# Reshaping a nanobody against an ERCC4 domain-containing protein

Our target was an ERCC4 domain-containing protein from Gemmataceae.

Target sequence: MPTERPVRFGATILTDNREQHPYAFAALRADKRQGGGPMLIETKTVCLNTGDYSLDGYADRVAVERKSLNDLFHTIGQARDRFERELERLSVMDTALVMIEADWLTIFTSPPKHSQLDPKVVFRSILAWVQRFPRVHWFPAPDRQFAEATTFRFLERFHREREREQHEKGKR

Starting nanobody, numbered sequentially along the chain: QVQLQESGGGLVQPGGSLRLSCAASGSIASVKYVGWYRQPPGKQREWVATIADNGITFYADSVKGRFAISRDNAKNTVYLQMNDLKPEDTAVYYCNAWQGLVESWGQGTQVTVSS

Folding the sequences together gives this model.
């Protein structure tokens, strides 16, 4: 029977030092199958070459790129070529995630008030990039709290798979 | 590695209150999570409460509404305020710190709730 006690994440999440308001990962809970207790998550601020979040020891293999609604529209409308070079860097990793802090409903019905960009251009751009960069995944989240949780779960899954691989290598 | 020392335990009547203290030898501000655990007589150690460095708190269901965890960075101490104590709260209470993927434990302080 699972208990409500804290569950410790066995790796340190790296946060890029240019992230002005980084996720703290301090209010997350374990799955109910683990008892639903608090997730204890260590973080460290570093200069990341690519992305906003990664894992200590894996900065060249996994990354999460965070995009607020405003960042998303500005990027596609004003900085597309630079962002495509970022996507190229993400695409050589084992896996990467672009975490959008808005869902599709918000993107289409409440776009940034300072943007002239048609939300259909955002949609078509992402569809194209999903096919061009199949190892770069995209996740529109309904709000920042959900995006924070998803960022953690994406990195947690990656770490779990690496622990399995390292255990198998250690046996050899 | 932070060293932890608990204090404030004792004998108290049902319905009474106690405040436990967990003093740290290193800076408590740099410790991401500090928690309280307890071991009732003849039972396994169980989690009570946790406080993160940003002040977010978590509580076990059995103590929610009765216990409050807090931190005082100026005194380098984490507290557990225990109100409306019941005989089932009788246990050795341990402070725990988790930082850099390493746990540190205090020695424990006895709380006995008895008429």
């Amino acid at each position: 029977m699972p208990t409500e006690r804290p569950v410790r994440f066995g790796a340190t999440i790296l946060t890029d030092n240019r992230e002005q308001h980084p996720y703290a990962f301090a209010a997350l809970r374990a799955d109910k199958r683990q008892g639903g207790g608090p997730m204890l998550i260590e973080t460290k601020t570093v200069c990341l070459n690519t992305g906003d979040y990664s894992l200590d020891g894996y900065a060249d293999r996994v990354a999460v790129e965070r995009k607020s609604l405003n960042d998303l529209f500005h990027t596609i409308g004003q900085a597309r070529d630079r962002f495509e070079r970022e996507l190229e860097r993400l695409s050589v990793m084992d896996t990467a995630l672009v975490m959008i802090e808005a869902d599709w409903l918000t993107i289409f019905t409440s776009p940034p008030k300072h943007s002239q960009l048609d939300p259909k251009v955002v949609f078509r751009s992402i569809l194209a990039w999903v096919q061009r960069f199949p190892r770069v995944h995209w996740f529109p989240a309904p709000d920042r709290q959900f995006a924070e949780a998803t960022t953690f779960r994406f990195l947690e899954r990656f770490h779990r798979e690496r622990e399995r691989e390292q255990h198998e290598k250690g046996k050899r | 590695q932070v060293q932890l020392q608990e204090s404030g335990g004792g004998l108290v009547q049902p319905g009474g209150s106690l405040r436990l203290s967990c003093a740290a030898s290193g800076s408590i501000a740099s410790v991401k999570y500090v928690g309280w655990y307890r071991q009732p007589p003849g039972k396994q150690r169980e989690w009570v409460a946790t406080i993160a460095d940003n002040g977010i708190t978590f509580y076990a269901d059995s103590v929610k509404g009765r216990f409050a965890i807090s931190r005082d960075n100026a005194k380098n101490t984490v507290y557990l305020q225990m109100n409306d104590l019941k005989p089932e709260d009788t246990a050795v209470y341990y402070c725990n710190a988790w930082q850099g993927l390493v746990e540190s434990w205090g020695q424990g302080t006895q709380v006995t709730v008895s008429s």

Every structure and binding change here came from computer prediction, with nothing measured at the bench.

## The CDR loops and the target's Arg8, Ala27 and Ile41

We began in CDR3 with W98Y. The nanobody's Trp98 lay against the target's Arg8, Leu40, Ile41 and Glu42. This candidate ranked about level with the starting design, which remained our template, the best design so far. The tyrosine still met Arg8 and Leu40, gave up Ile41 and Glu42, and made a hydrogen bond to the backbone of the target's Phe9. Nearby, the nanobody's Asn96 lost its hydrogen bond to Arg8. Gains and losses may have cancelled, with a smaller aromatic ring still covering the essential surface.

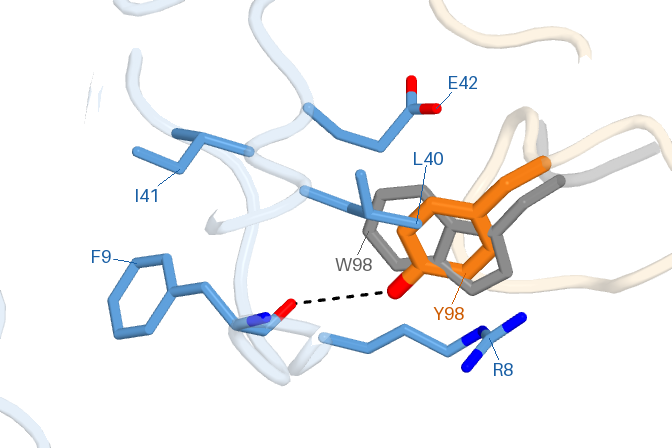
W98Y beside the target's Arg8, Phe9, Leu40, Ile41 and Glu42, with the old side chain in gray, the new one in orange and target residues in blue. Only one of the repeated predictions is pictured each time, with dashes for its possible hydrogen bonds; the description keeps to bonds found in a majority of the models.

Over in CDR2, I56V removed one carbon from an isoleucine that rested on the target's Ala26 and Ala27. The mutation was expected to enhance affinity, and this candidate became the template. Val56 touched only Ala27, but the neighboring Phe58 of the nanobody now reached the target's Arg29. Perhaps the shorter side chain, still nonpolar and branched, let this part of the binder settle more comfortably against the target.

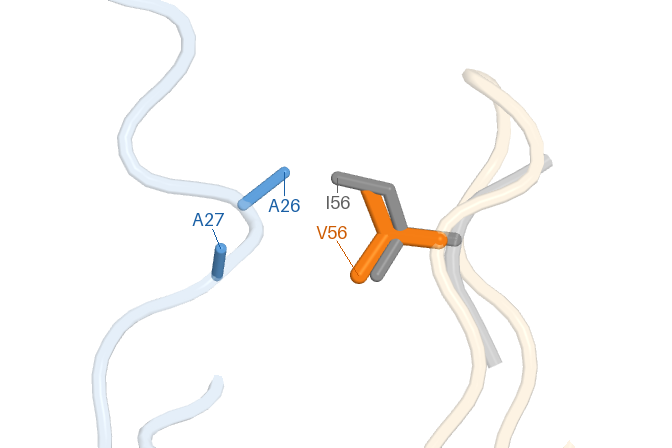
I56V with the target's Ala26 and Ala27.

Y33V took us to CDR1. There Tyr33 lay against the target's Leu40 and Ile41 and donated a hydrogen bond to the Ile41 backbone. The candidate ranked far lower, so we kept the tyrosine. The complex could no longer be modelled with confidence, leaving no new contacts to interpret. Valine is short and has no polar group, so it probably could neither cover that hydrophobic surface nor reach the backbone.

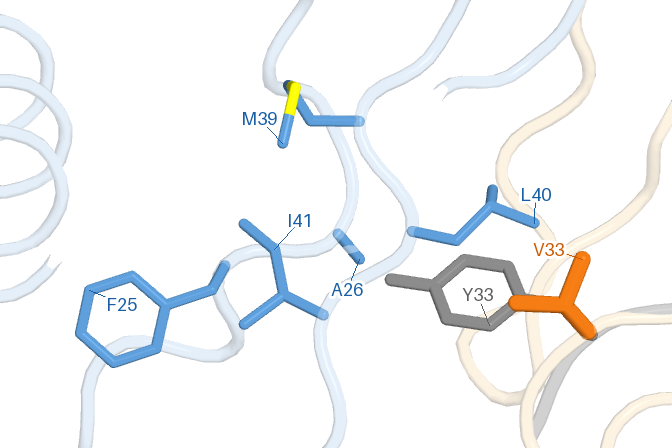
Y33V laid onto the earlier design's pose, with target residues Phe25, Ala26 and Met39 to Ile41.

At the base of CDR3, N96P replaced an asparagine that was hydrogen-bonded to the target's Arg8. This was predicted to impair binding and was not carried forward. Pro96 made no consistent contact with the target. Although the nanobody's Val56 picked up Ala26, its Tyr37 also lost a hydrogen bond to Arg8, and its Leu101 left the target's Ala11. Proline restricts the backbone and lacks an amide hydrogen, so it may have disturbed the way CDR3 was presented.

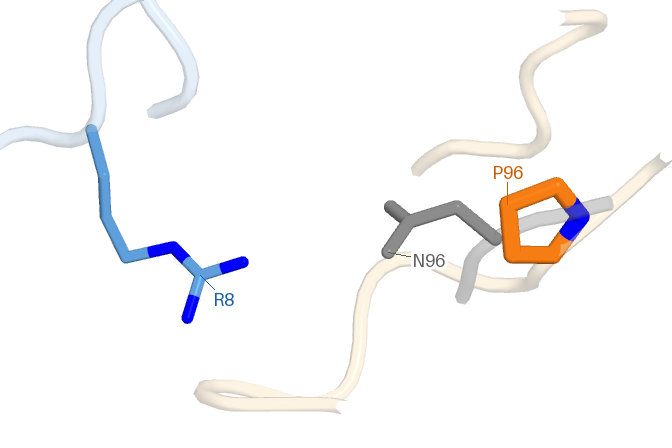
N96P and the target's Arg8.

Back in CDR1, K32R exchanged one positive side chain for another. In the template, Lys32 formed hydrogen bonds to the target's Ala24 backbone and to Thr43. The arginine candidate ranked higher and took over as template. Arg32 bonded to the backbones of both Ala24 and Ile41 and leaned against Glu42, though the Thr43 bond was absent. The nanobody's Val56 also regained Ala26. Arginine's broad guanidinium group offers hydrogen bond donors in several directions, which plausibly suited it to bridging backbone carbonyls from separate stretches of the target.

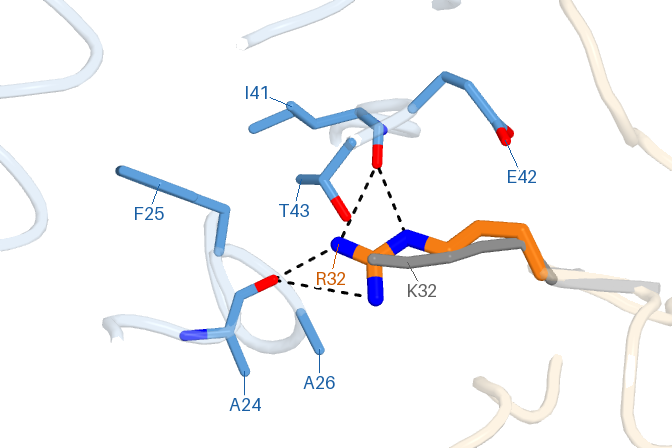
K32R among the target's Ala24 to Ala26 and Ile41 to Thr43.

With that arginine in place, the nanobody's Trp98 touched the target's Arg8 and Leu40, and the next candidate was W98H. It was expected to reduce affinity, and the tryptophan stayed. His98 held only Leu40. Elsewhere in CDR3, Glu103 lost its salt bridge to Arg8 and Leu101 lost Ala11. Histidine is smaller and more polar than either tryptophan or tyrosine, and it seemed unable to provide the broad face that supported the target's arginine.

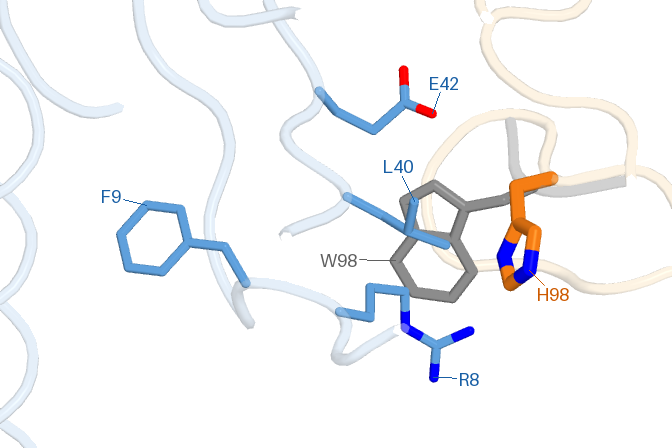
W98H with the target's Arg8, Phe9, Leu40 and Glu42.

## CDR2 and the stretch from Ala24 to Arg29

The nanobody's Asn54 sat at the rim of the interface, only grazing the target's Ala24 and Ala26. N54D kept its shape and added a negative charge. The mutation was expected to hurt, so the template stood. Asp54 brushed the same alanines, while the nanobody's Val56 slipped off Ala26. A charge with no partner beside a nonpolar surface could carry a cost, but such faint contacts do not really explain the result.

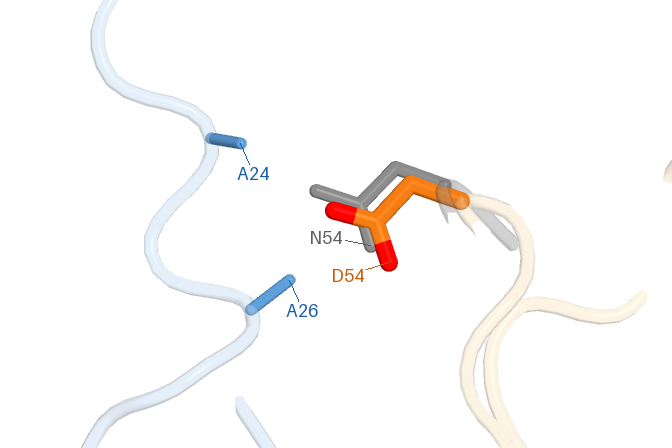
N54D near the target's Ala24 and Ala26.

N54P put a proline in place of that same lightly touching asparagine. Predicted binding was essentially unchanged, and we stayed with Asn54. The proline skimmed only the target's Ala26, and the nanobody's Arg32 lost its contact with Glu42. Taken together, these candidates suggested that the asparagine's amide contributed little, and that the trouble with aspartate may have been its charge.

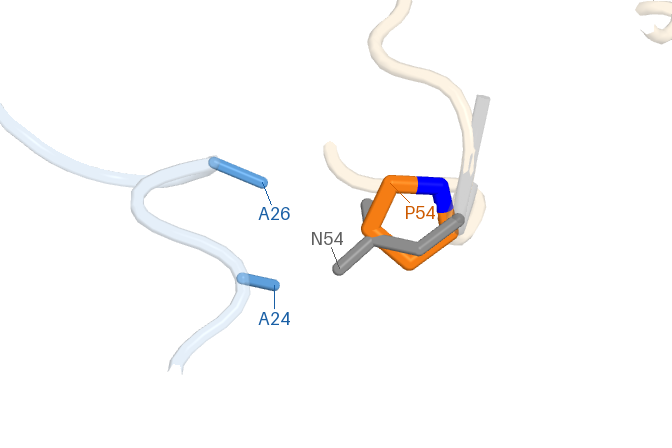
N54P near the target's Ala24 and Ala26.

Further along CDR2, Phe58 spread its ring across the target's Ala27, Arg29 and Pro38. F58N substituted a small polar amide. It was predicted to impair binding severely, and we set it aside. Asn58 formed a hydrogen bond to Arg29 and still touched Pro38, but no longer covered Ala27. Notice that a new hydrogen bond did not rescue the candidate. The likely reason is that an aromatic ring buries nonpolar surface on alanine, proline and the arginine stem in a way that asparagine cannot.

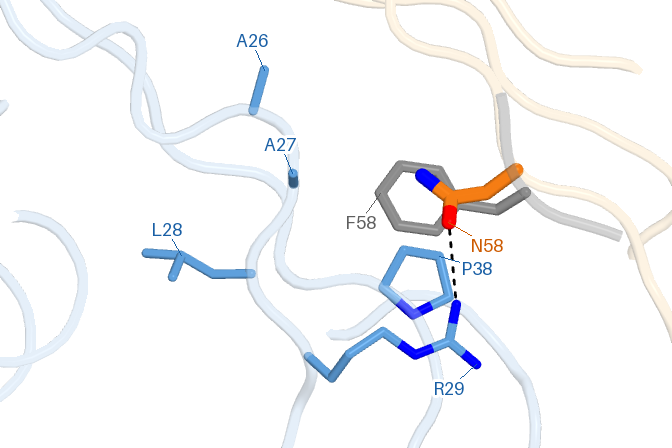
F58N with the target's Ala26 to Arg29 and Pro38.

A52I enlarged a CDR2 alanine that had only a glancing contact with the target's Ala26. This candidate ranked below the template and was dropped. Ile52 did press against Ala26, but the nanobody's Val56 lost that same residue, and its Arg32 lost Glu42. The extra bulk appeared to make a contact at its neighbors' expense, perhaps by holding the surrounding loops away from the target.

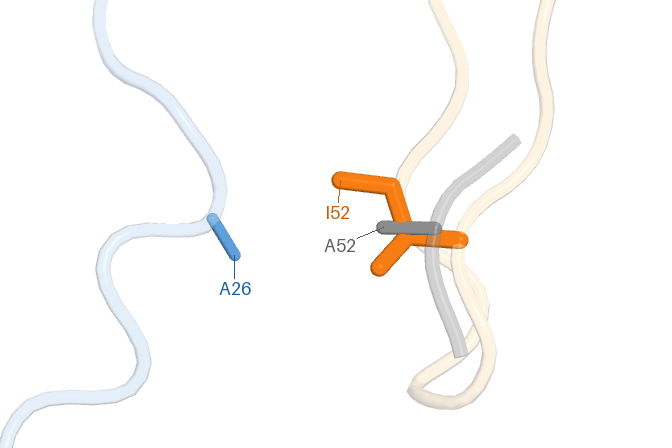
A52I and the target's Ala26.

## CDR1 and the target's Leu40 to Thr43

R32F offered an aromatic ring where the nanobody's Arg32 had bonded to the backbones of the target's Ala24 and Ile41 and rested against Glu42. The expected loss of affinity was large, and the arginine was retained. No reliable binding arrangement emerged for this candidate. Lysine and arginine could both donate hydrogen bonds here, whereas a phenylalanine side chain cannot, so the target's carbonyls would presumably have been left without a partner.

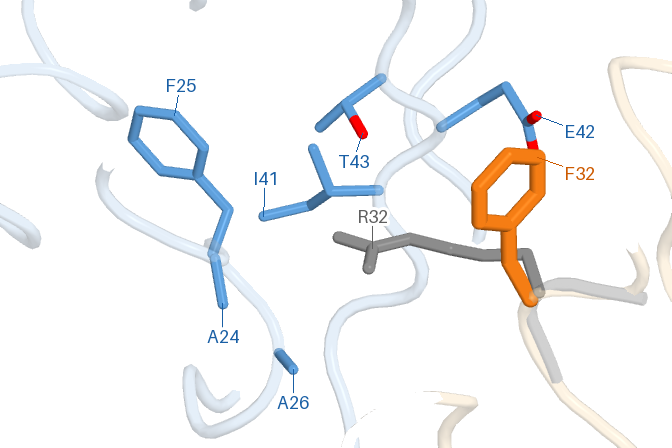
R32F laid onto the earlier design's pose, with the target's Ala24 to Ala26 and Ile41 to Thr43.

Next door, Y33W changed the tyrosine that covered the target's Leu40 and Ile41 and bonded to the Ile41 backbone. The mutation was predicted to improve binding, giving us a new template. Trp33 preserved all of those interactions and extended to the target's Ala26, while the nanobody's Arg32 gained a hydrogen bond to Thr43. The indole probably worked because it enlarged the aromatic surface while keeping a donor, its ring NH standing in for the tyrosine hydroxyl.

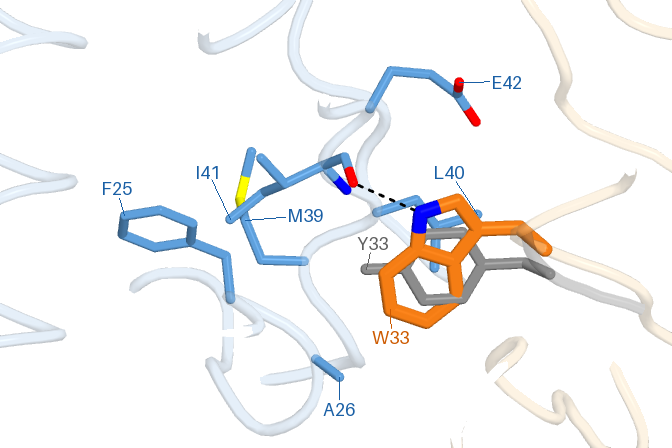
Y33W with the target's Phe25, Ala26 and Met39 to Glu42.

## Around Arg8, Ala26 and Pro38 on the target

We returned to the nanobody's Asn96, still hydrogen-bonded to the target's Arg8, with N96S. The ranking hardly moved, and the template kept its asparagine. Ser96 came only just within reach of Arg8, and the nanobody's Arg32 lost its bond to Thr43. The hydrogen bond from position 96 therefore looked dispensable. That sharpened our reading of the proline candidate, whose cost more likely came from its effect on the backbone than from the missing side-chain bond.

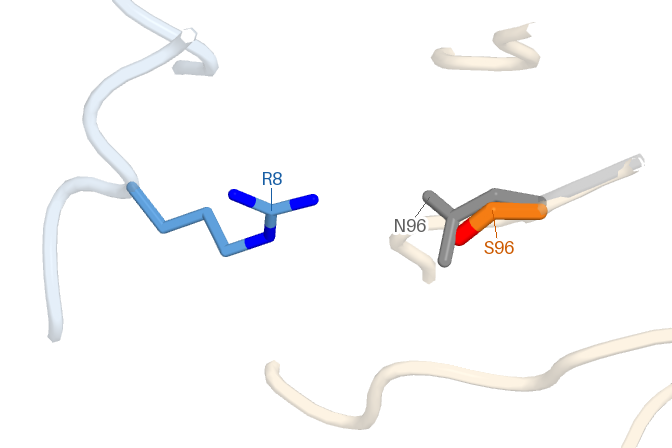
N96S and the target's Arg8.

F58K placed a long, positively charged side chain where the nanobody's phenylalanine met the target's Ala27, Arg29 and Pro38. It ranked far below the template, which stayed as it was. The prediction gave no trustworthy placement for the binder. As with asparagine, the flat nonpolar ring was gone, and lysine may have added a further penalty by bringing its charge near Arg29.

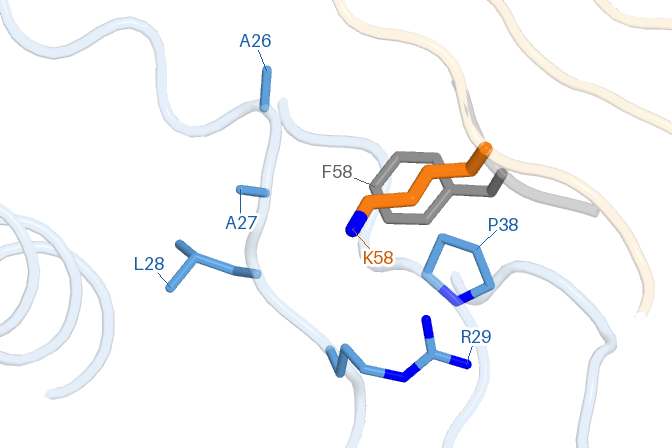
F58K with the target's Ala26 to Arg29 and Pro38.

Then came W33M. The nanobody's Trp33 spanned the target's Ala26, Leu40 and Ile41, with a hydrogen bond to the Ile41 backbone. Methionine was expected to hurt badly, and we did not adopt it. Here too the modelled complex was too uncertain to read. With tyrosine and tryptophan accepted, but valine and methionine rejected, hydrophobicity alone seemed insufficient. Both rejected residues lacked a ring and a donor, so we could not say which mattered more.

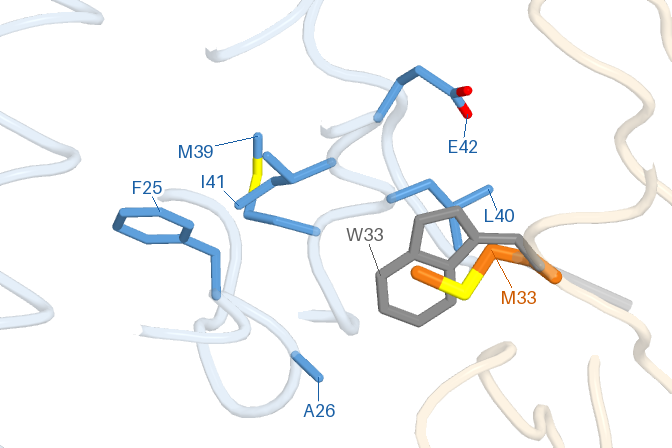
W33M with the target's Phe25, Ala26 and Met39 to Glu42.

A52P revisited the CDR2 alanine that lightly brushed the target's Ala26. The proline was predicted to impair binding, so Ala52 remained. Like isoleucine, Pro52 made firmer contact with Ala26 while the nanobody's Val56 lost it. The hydrogen bonds from the nanobody's Arg32 to Thr43 and from its Tyr37 to Arg8 also disappeared. Both substitutions pointed to a position with little spare room, and proline may have strained the backbone as well.

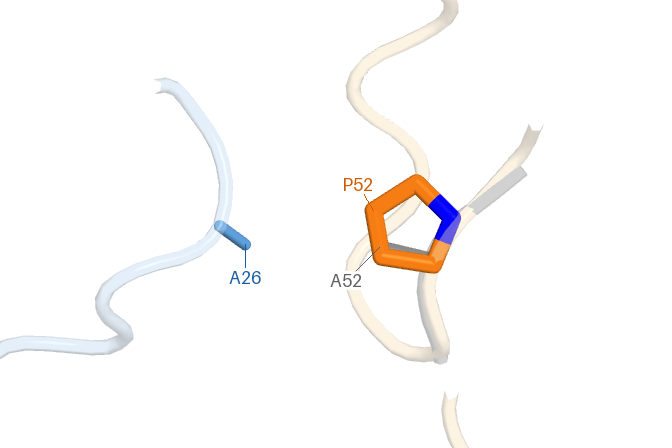
A52P and the target's Ala26.

In CDR3, W98F put a plain phenyl ring in place of the tryptophan lying against the target's Arg8 and Leu40. No real change in affinity was expected, and Trp98 stayed in the template. Phe98 retained both contacts and added Glu42, while the nanobody's Glu103 nestled against Arg8. Tryptophan, tyrosine and phenylalanine thus behaved much alike, with only histidine falling short. The position seemed to need a sizeable, mostly nonpolar ring, with no particular hydrogen bond required.

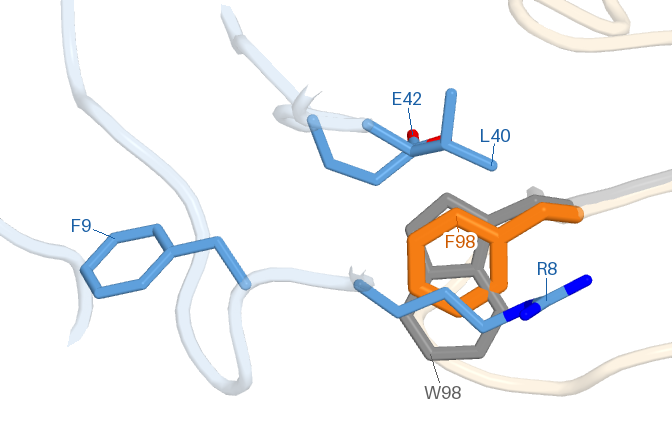
W98F with the target's Arg8, Phe9, Leu40 and Glu42.

L101G removed the side chain of a CDR3 leucine that rested on the target's Gly10, Ala11 and Glu42. The candidate ranked lower and was not kept. Gly101 had no lasting contact with the target, and the nanobody's Tyr37 and Asn96 both lost their hydrogen bonds to Arg8. Its Lys64 also came close to the like-charged Arg29 of the target. Losing a nonpolar anchor while making the loop more flexible may have let the whole binder shift.

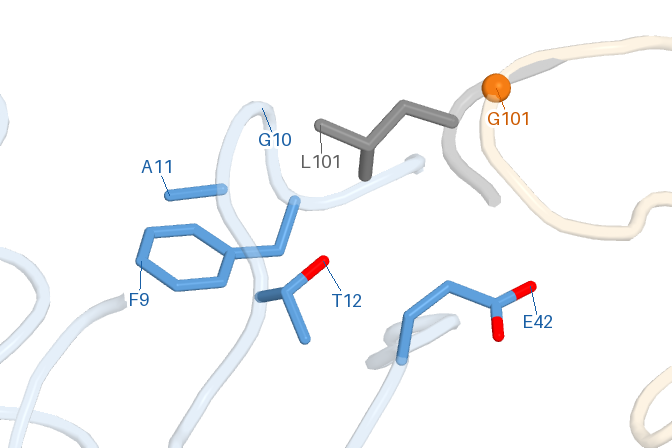
L101G with the target's Phe9 to Thr12 and Glu42.

## The interface as a whole

The best design overall carried K32R+Y33W+I56V. It ranked far higher than the starting nanobody, and its interface was predicted with confidence.

Its sequence: QVQLQESGGGLVQPGGSLRLSCAASGSIASVRWVGWYRQPPGKQREWVATIADNGVTFYADSVKGRFAISRDNAKNTVYLQMNDLKPEDTAVYYCNAWQGLVESWGQGTQVTVSS

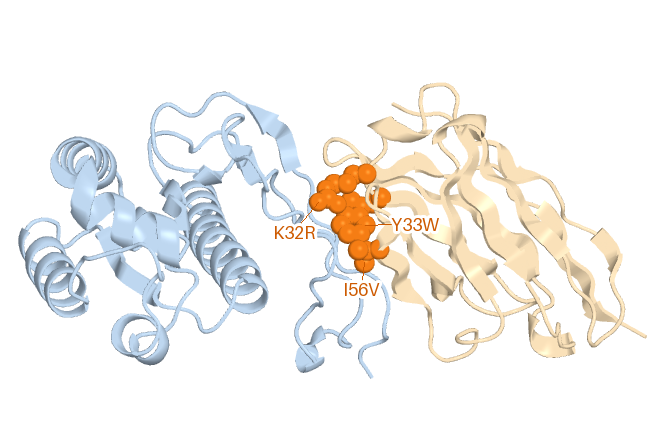
The whole final complex, with the target in pale blue, the nanobody in pale orange and the side chains that differ from the start as orange spheres.

So what did this target want? The predictions favored a binder anchored at positions 32, 33 and 58. Position 32 preferred a long, positive hydrogen bond donor, arginine over lysine, facing the backbones of the target's Ala24 and Ile41. Position 33 preferred an aromatic ring with a donor, tryptophan over tyrosine, covering Ala26, Leu40 and Ile41. At position 58, phenylalanine lying across Ala27, Arg29 and Pro38 far outranked the polar and charged alternatives.

Around those anchors, the predictions favored compact residues near the target's Ala26 and Ala27, with alanine at binder position 52 and valine at 56. In CDR3 they favored tryptophan, tyrosine or phenylalanine at 98, leucine over glycine at 101, and a small polar residue at 96. The binder's Tyr37 and Glu103 engaged the target's Arg8, and its framework residues Arg45, Trp47 and Asp61 met the stretch from Glu4 to Pro6, though none of these was mutated.

The predictions argued most strongly against removing the ring at binder position 33 or 58, or putting phenylalanine at 32. They also disfavored bulk or proline at 52, a negative charge at 54, proline at 96, histidine at 98 and glycine at 101. A new contact tended not to pay when it cost the binder those its neighbors already made.